The target was the chemotaxis protein CheW from Zooshikella: MDKQYLCFHLNGEYFVHSVSSIREVMPYLEPTPVPGSPDIVEGVLNIRGNVVSIISAQKLFNLNKSQTSVDSCIIIFDSQSDLYGLSVDAVDEIVTFNQSKMHVSEAENDLSKSPFIRGTVKHSKGLLIIVDFMNLLVIEQNTLRGG

The starting antibody Fv, with each chain numbered sequentially, was: VH: EVQLVQSGAEVKKPGASVKVSCKASGYIFTVYRMYWVRQAPGQGLEWIGEIFPLYDKANFNEKFKSRATLTVDTSTSTAYLELSSLRSEDTAVYYCARGTLLDYWGQGTLVTVSS VL: DIQMTQSPSSLSASVGDRVTITCKASQNINNELAWFQQKPGKAPKGLIYSASTLQSGVPSRFSGSGSGTDFTLTISSLQPEDFATYYCQQHYSSSLTFGQGTKVEIK

All structures and outcomes described here were predicted computationally, and none was tested by experiment.

The first variant combined heavy-chain Tyr32Asn and Tyr55Val, and the result was much poorer predicted binding. Tyr32 had rested against target Val25, while Tyr55 had hydrogen-bonded to the backbone of target Val19, Ser20 and Ile22. A valine side chain cannot make such bonds, but the variant had no reliable docked structure in which to trace the loss. The starting design remained the parent sequence.

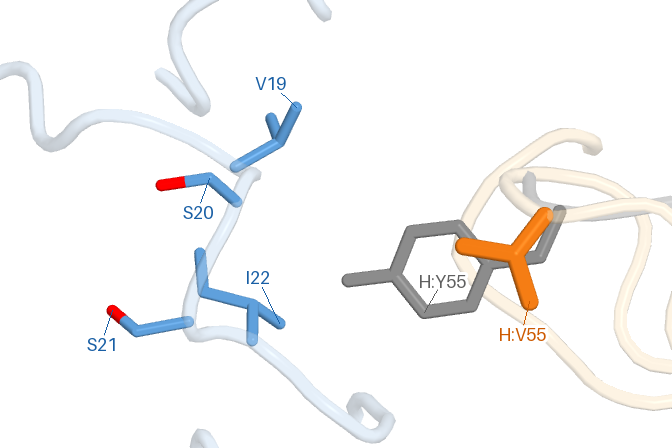
Heavy-chain Tyr55Val beside target Val19 to Ile22, with the old side chain in gray, the new in orange and the target residues in blue. In every panel, a dashed line is a polar contact in that particular model; a bond that most other predictions lack is treated as absent in the text.

Under heavy-chain Glu50Trp and light-chain Asn31Tyr, predicted binding was far worse. Glu50 had formed a salt bridge with target Arg48, and Asn31 a hydrogen bond with target Asn46. Bulky aromatic rings were probably poor replacements for these polar partners, although their contacts could not be determined.

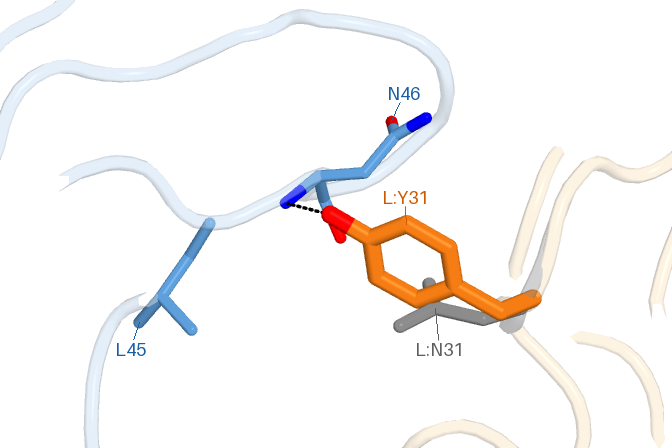
Light-chain Asn31Tyr beside target Leu45 and Asn46.

When it came to heavy-chain Asp103Leu and light-chain Tyr92Gln, modelled binding fell sharply, and no dependable binding orientation emerged. Asp103 had only grazed target Pro27. Tyr92 had lain against target Gly49, sharing a main-chain hydrogen bond that glutamine could in principle also make. These contacts did not explain so large a loss.

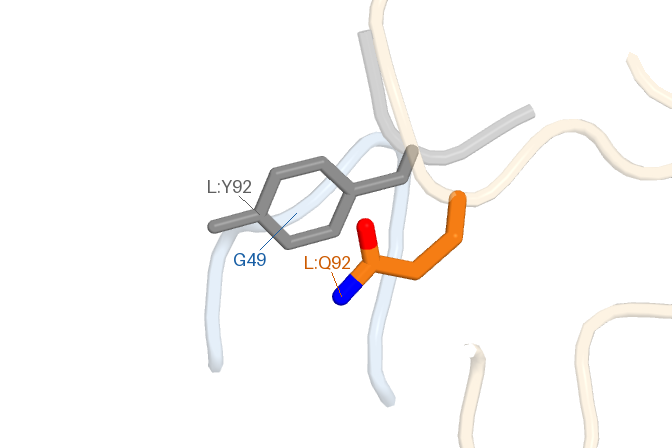
Light-chain Tyr92Gln beside target Gly49.

Following heavy-chain Tyr35Arg and light-chain Ser50Gly, the complex was predicted to be much less stable. Tyr35 had hydrogen-bonded to target Arg48, whereas Ser50 had scarcely reached target Leu29. A new positive charge beside Arg48 may have repelled it, though the variant's geometry was too uncertain to confirm this.

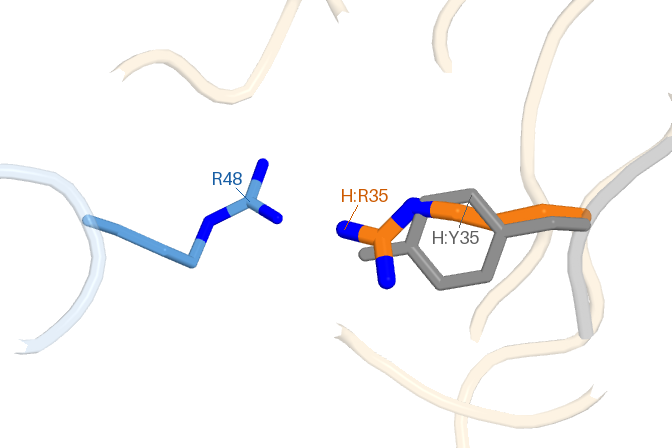
Heavy-chain Tyr35Arg near target Arg48, with the variant superimposed on the parent's pose.

Heavy-chain Thr30Phe and light-chain Asn31Gln greatly weakened the modelled interface and left the antibody's placement unresolved. Thr30 had lightly touched target Ile94, and Asn31 had bonded to target Asn46. Phenylalanine may have been too large for the first site, or glutamine too long for the second.

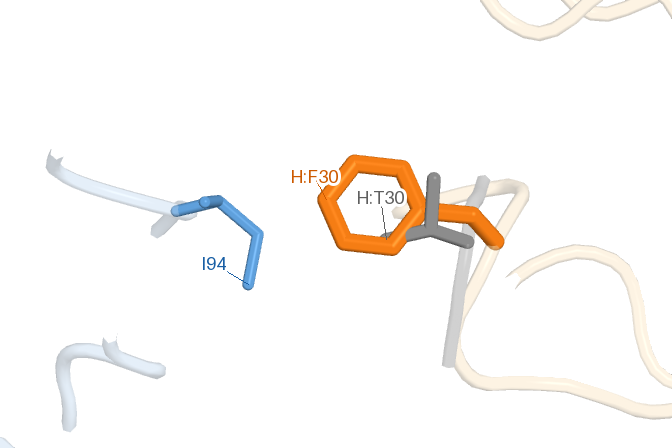
Heavy-chain Thr30Phe beside target Ile94.

For heavy-chain Thr100Trp and light-chain His91Trp, the outcome was far poorer predicted binding. Thr100 had hydrogen-bonded to target Glu24, and His91 had brushed target Arg48. No trustworthy complex was obtained, but placing tryptophan in both CDR3 loops plausibly crowded the centre of the site. The parent sequence was still the starting design.

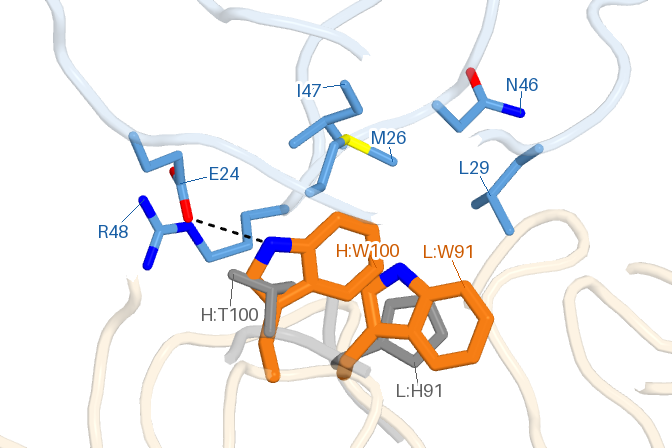
Heavy-chain Thr100Trp and light-chain His91Trp among target Glu24, Met26, Leu29 and Asn46 to Arg48.

Under heavy-chain Thr30Asn and light-chain Glu32Gly, predicted binding was better. Asn30 settled against target Ile94, which threonine had hardly reached. Gly32 gave up the glutamate's packing against target Asn46, Ile47 and Arg48 and its bonds to the backbone of Arg48 and Gly49. Light-chain Asn31 and Tyr92 also lost contacts, but heavy-chain Thr100 and Leu101 gained packing against target Arg48 and Met26, respectively. Removing a partly buried charge may have offset the losses, though neither substitution was tested alone. Both entered the parent sequence.

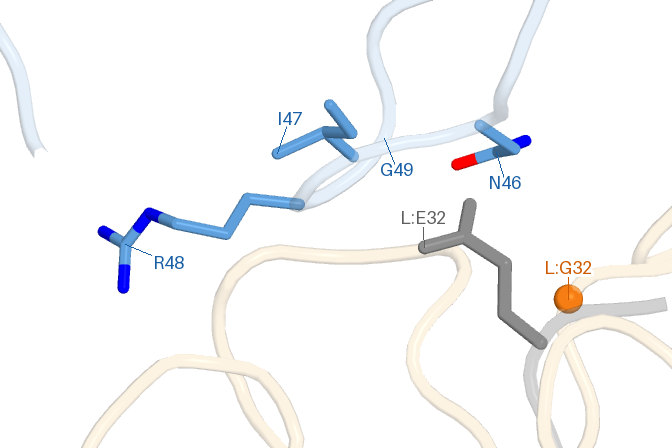
Light-chain Glu32Gly beside target Asn46, Ile47, Arg48 and Gly49.

With heavy-chain Tyr55Lys and light-chain Tyr92Ser, modelled binding improved. Lysine, whose amino group suits exposed carbonyls, kept a hydrogen bond to the backbone of target Ser20. Ser92 lost the main-chain bond to target Gly49, but its neighbours engaged: light-chain His91 packed against target Asn46 and bonded to its backbone, and the backbone of light-chain Ser93 bonded to target Arg48. The smaller residue may have let CDR-L3 settle differently. This variant became the parent sequence.

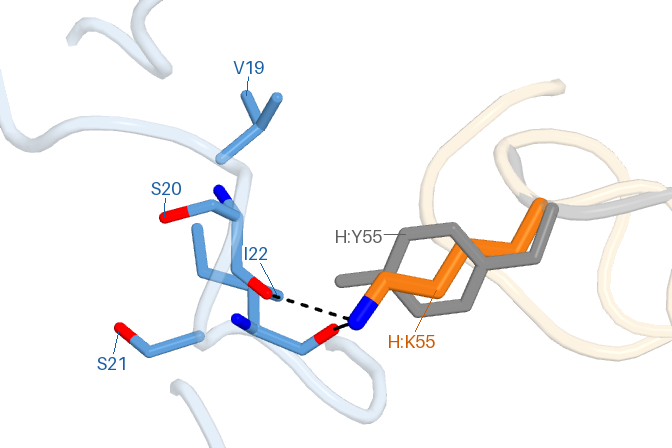
Heavy-chain Tyr55Lys beside target Val19, Ser20, Ser21 and Ile22.

Following heavy-chain Leu101Ile and the light-chain reversion Ser92Tyr, the computed complex was less stable. Leu101 had spanned target Met26, Pro27 and Leu29, whereas isoleucine, which branches closer to the backbone, retained only Pro27. Tyr92 recovered its bond to target Gly49, but light-chain His91 lost its hold on target Asn46 and Gly49. Either change could have been responsible, and neither was kept.

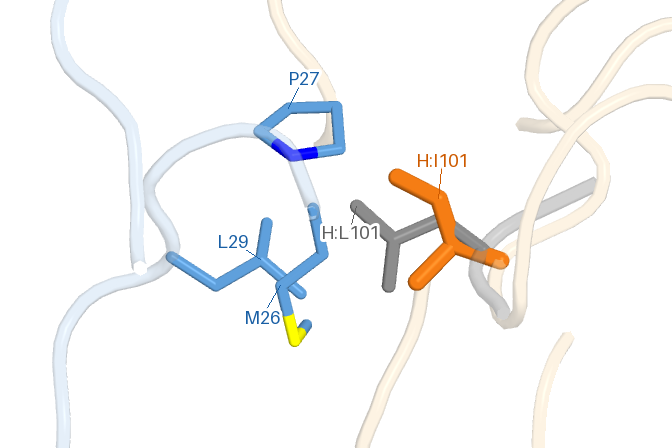
Heavy-chain Leu101Ile beside target Met26, Pro27 and Leu29.

Heavy-chain Tyr32Phe and Leu101Tyr were predicted to weaken the interface severely. Phe32 kept target Val25 and Met26 and added Pro27, while Tyr101 lost Pro27. Light-chain Thr53 and His91 no longer packed against target Leu29 and Asn46, respectively. The missing hydroxyl at position 32 or the larger ring at 101 may have disturbed the fit, and the pair was discarded.

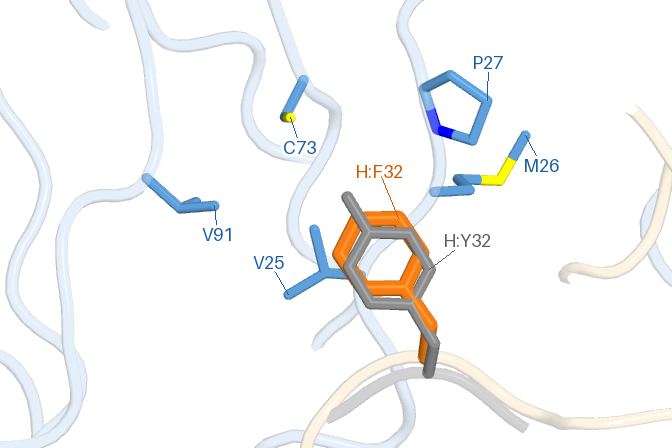
Heavy-chain Tyr32Phe among target Val25, Met26, Pro27, Cys73 and Val91.

The net result of heavy-chain Ile28Leu and Lys55Tyr was essentially unchanged predicted binding. Ile28 had lain along the target strand from Val91 to Ile94, whereas leucine packed only against Glu93. Tyr55 restored bonds to the backbone of target Val19 and Ile22 alongside that to Ser20. The effects may have cancelled, or both may have been small. The parent sequence was retained.

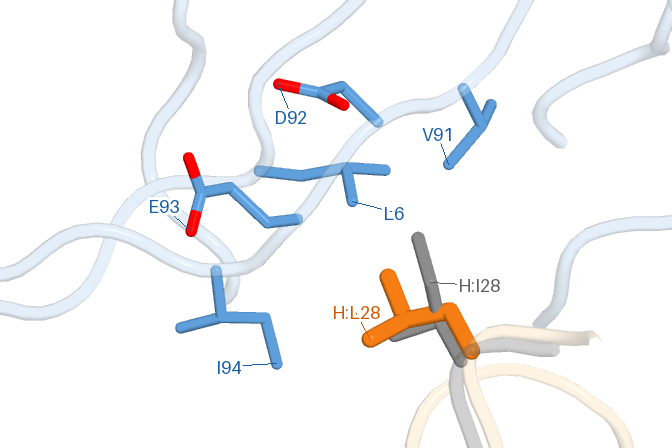
Heavy-chain Ile28Leu beside target Leu6 and Val91 to Ile94.

Under heavy-chain Tyr32Gly and light-chain Leu96Phe, binding was expected to be far worse. Phe96 packed against target Arg48 as leucine had. Glycine, however, lost nearly all the tyrosine's contact with target Val25 and Met26. Heavy-chain Leu101 also left target Met26 and Pro27, and heavy-chain Tyr35 lost its bond to Arg48. Uncovering the hydrophobic patch was a likely contributor, and neither substitution was carried forward.

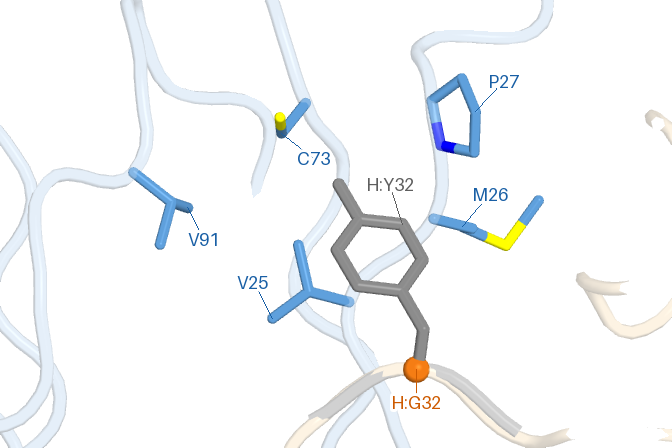
Heavy-chain Tyr32Gly among target Val25, Met26, Pro27, Cys73 and Val91.

When heavy-chain Ile28Leu was paired with light-chain Ser50Asp, predicted binding became stronger. Leu28 again packed only against target Glu93. Where serine had merely skimmed target Asn46, Asp50 lay against it and hydrogen-bonded to its backbone. Light-chain Tyr49 also gained a bond to that backbone, and heavy-chain Arg33 gained packing against target Arg23. The new polar contacts offered the likeliest explanation, although Ser50Asp was never tested alone. Both substitutions joined the parent sequence.

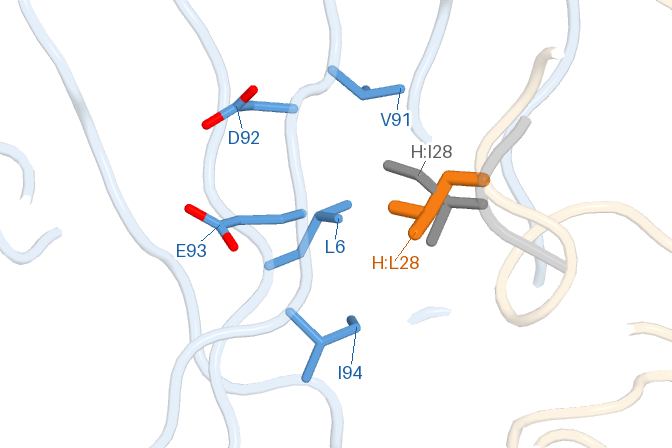
Heavy-chain Ile28Leu with target Leu6, Val91, Asp92, Glu93 and Ile94.

Following heavy-chain Tyr32Phe and light-chain Asp50Leu, the modelled complex was much less stable. Phe32 again added contact with target Pro27. Leu50, lacking a polar side chain, left target Asn46 for Leu29, and light-chain Asn31 lost the bond to Asn46 that it had by then regained. This suggested a need for polar partners there, but Tyr32Phe had now appeared in two much weaker variants and was also suspect. Both were rejected.

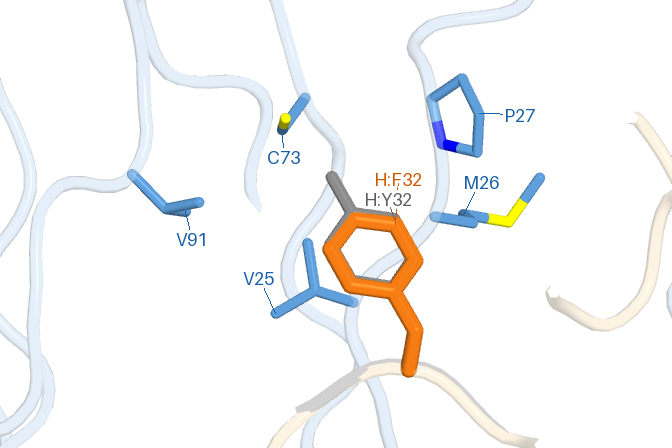
Heavy-chain Tyr32Phe with target Val25 to Pro27, Cys73 and Val91.

Heavy-chain Leu28Glu and light-chain Leu54Asp markedly weakened the predicted interface. Glu28 added packing and a backbone hydrogen bond at target Ile94, while Asp54, like leucine, only brushed target Leu29. Heavy-chain Arg33 and Phe52 lost packing against target Arg23 and Ile22, respectively. Glu28 may have been unfavourable beside the acidic target Asp92 and Glu93, or Asp54 may have unsettled its own loop. The parent sequence stood.

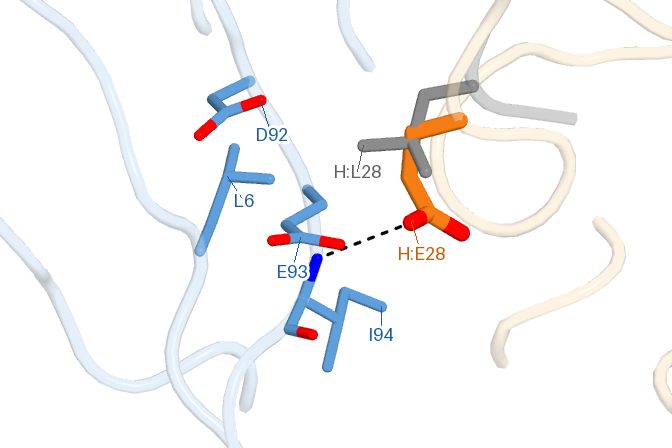
Heavy-chain Leu28Glu beside target Leu6, Asp92, Glu93 and Ile94.

For heavy-chain Leu28Tyr and light-chain Ser92Tyr, the result was much poorer computed binding. Tyr28 kept target Glu93 and added packing and a backbone hydrogen bond at Ile94, while Tyr92 regained its contacts with target Gly49. These apparent gains did not account for the decline, and the variant was set aside.

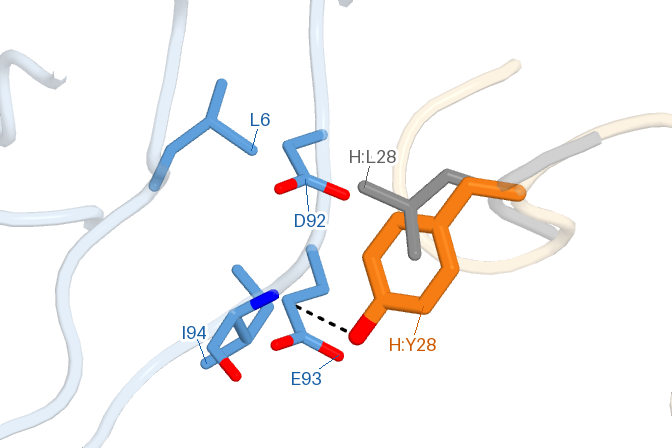
Heavy-chain Leu28Tyr beside target Leu6, Asp92, Glu93 and Ile94.

Under heavy-chain Arg33Gln and Arg98Val, predicted binding was far worse. Arg33 had formed a salt bridge with target Glu24 and bonded to the backbone of target Arg23, despite that residue's like charge. Glutamine kept only packing against Glu24. Val98 lost a marginal contact with target Pro27, and heavy-chain Leu101 withdrew from target Met26 and Pro27. Loss of the salt bridge, a shift in CDR-H3, or both probably contributed. Neither substitution was kept.

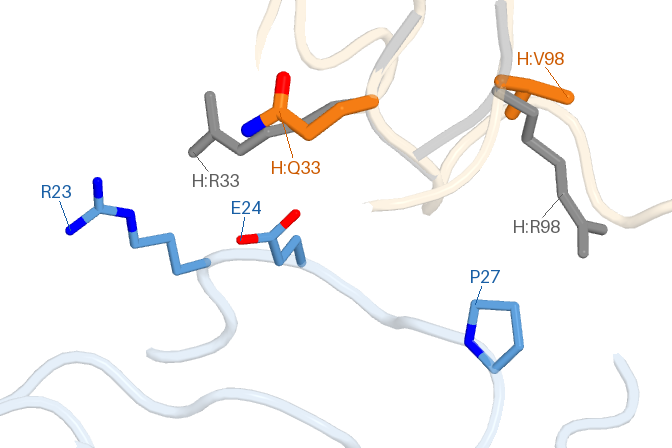
Heavy-chain Arg33Gln and Arg98Val beside target Arg23, Glu24 and Pro27.

The best design carried heavy-chain Ile28Leu, Thr30Asn and Tyr55Lys with light-chain Glu32Gly, Ser50Asp and Tyr92Ser. It was predicted to bind far better than the starting antibody, through a confidently modelled interface. Its sequence was: VH: EVQLVQSGAEVKKPGASVKVSCKASGYLFNVYRMYWVRQAPGQGLEWIGEIFPLKDKANFNEKFKSRATLTVDTSTSTAYLELSSLRSEDTAVYYCARGTLLDYWGQGTLVTVSS VL: DIQMTQSPSSLSASVGDRVTITCKASQNINNGLAWFQQKPGKAPKGLIYDASTLQSGVPSRFSGSGSGTDFTLTISSLQPEDFATYYCQQHSSSSLTFGQGTKVEIK

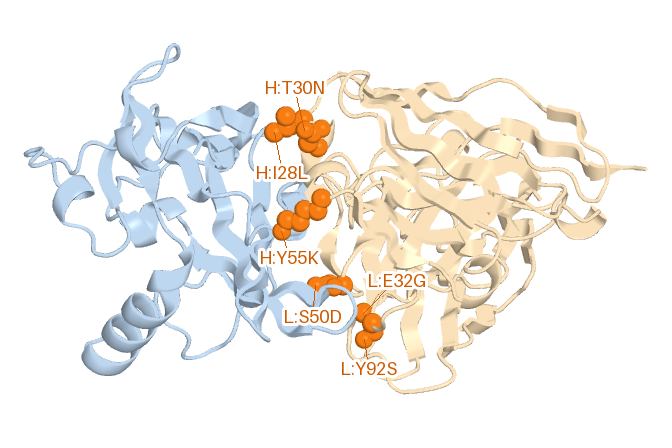
The whole final complex, with the target in pale blue, the antibody in pale orange and the side chains that differ from the start as orange spheres.

Because the substitutions came in pairs, the preferences of single positions remained inferences. Along the target segment from Val19 to Leu29, the predictions favored a hydrogen-bond donor, lysine or tyrosine, at heavy-chain position 55, and the positive heavy-chain Arg33 and small, polar Thr100 facing target Glu24. The hydrophobic stretch of target Val25, Met26, Pro27 and Leu29 was best covered by heavy-chain Val31, Tyr32 and Leu101. Every variant that altered either of the last two fared worse, even when the substitution was conservative.

Around target Asn46 to Gly49, the predictions favored the acidic heavy-chain Glu50 and hydrogen-bonding Tyr35 as partners for Arg48, and the polar light-chain Asn31, Asp50 and His91 as partners for Asn46, with small residues at light-chain positions 32 and 92. They argued against a positive charge beside target Arg48, tryptophan at the centre of the site, leucine at light-chain position 50, and glutamate or tyrosine in place of an aliphatic residue at heavy-chain position 28, even where these added contacts.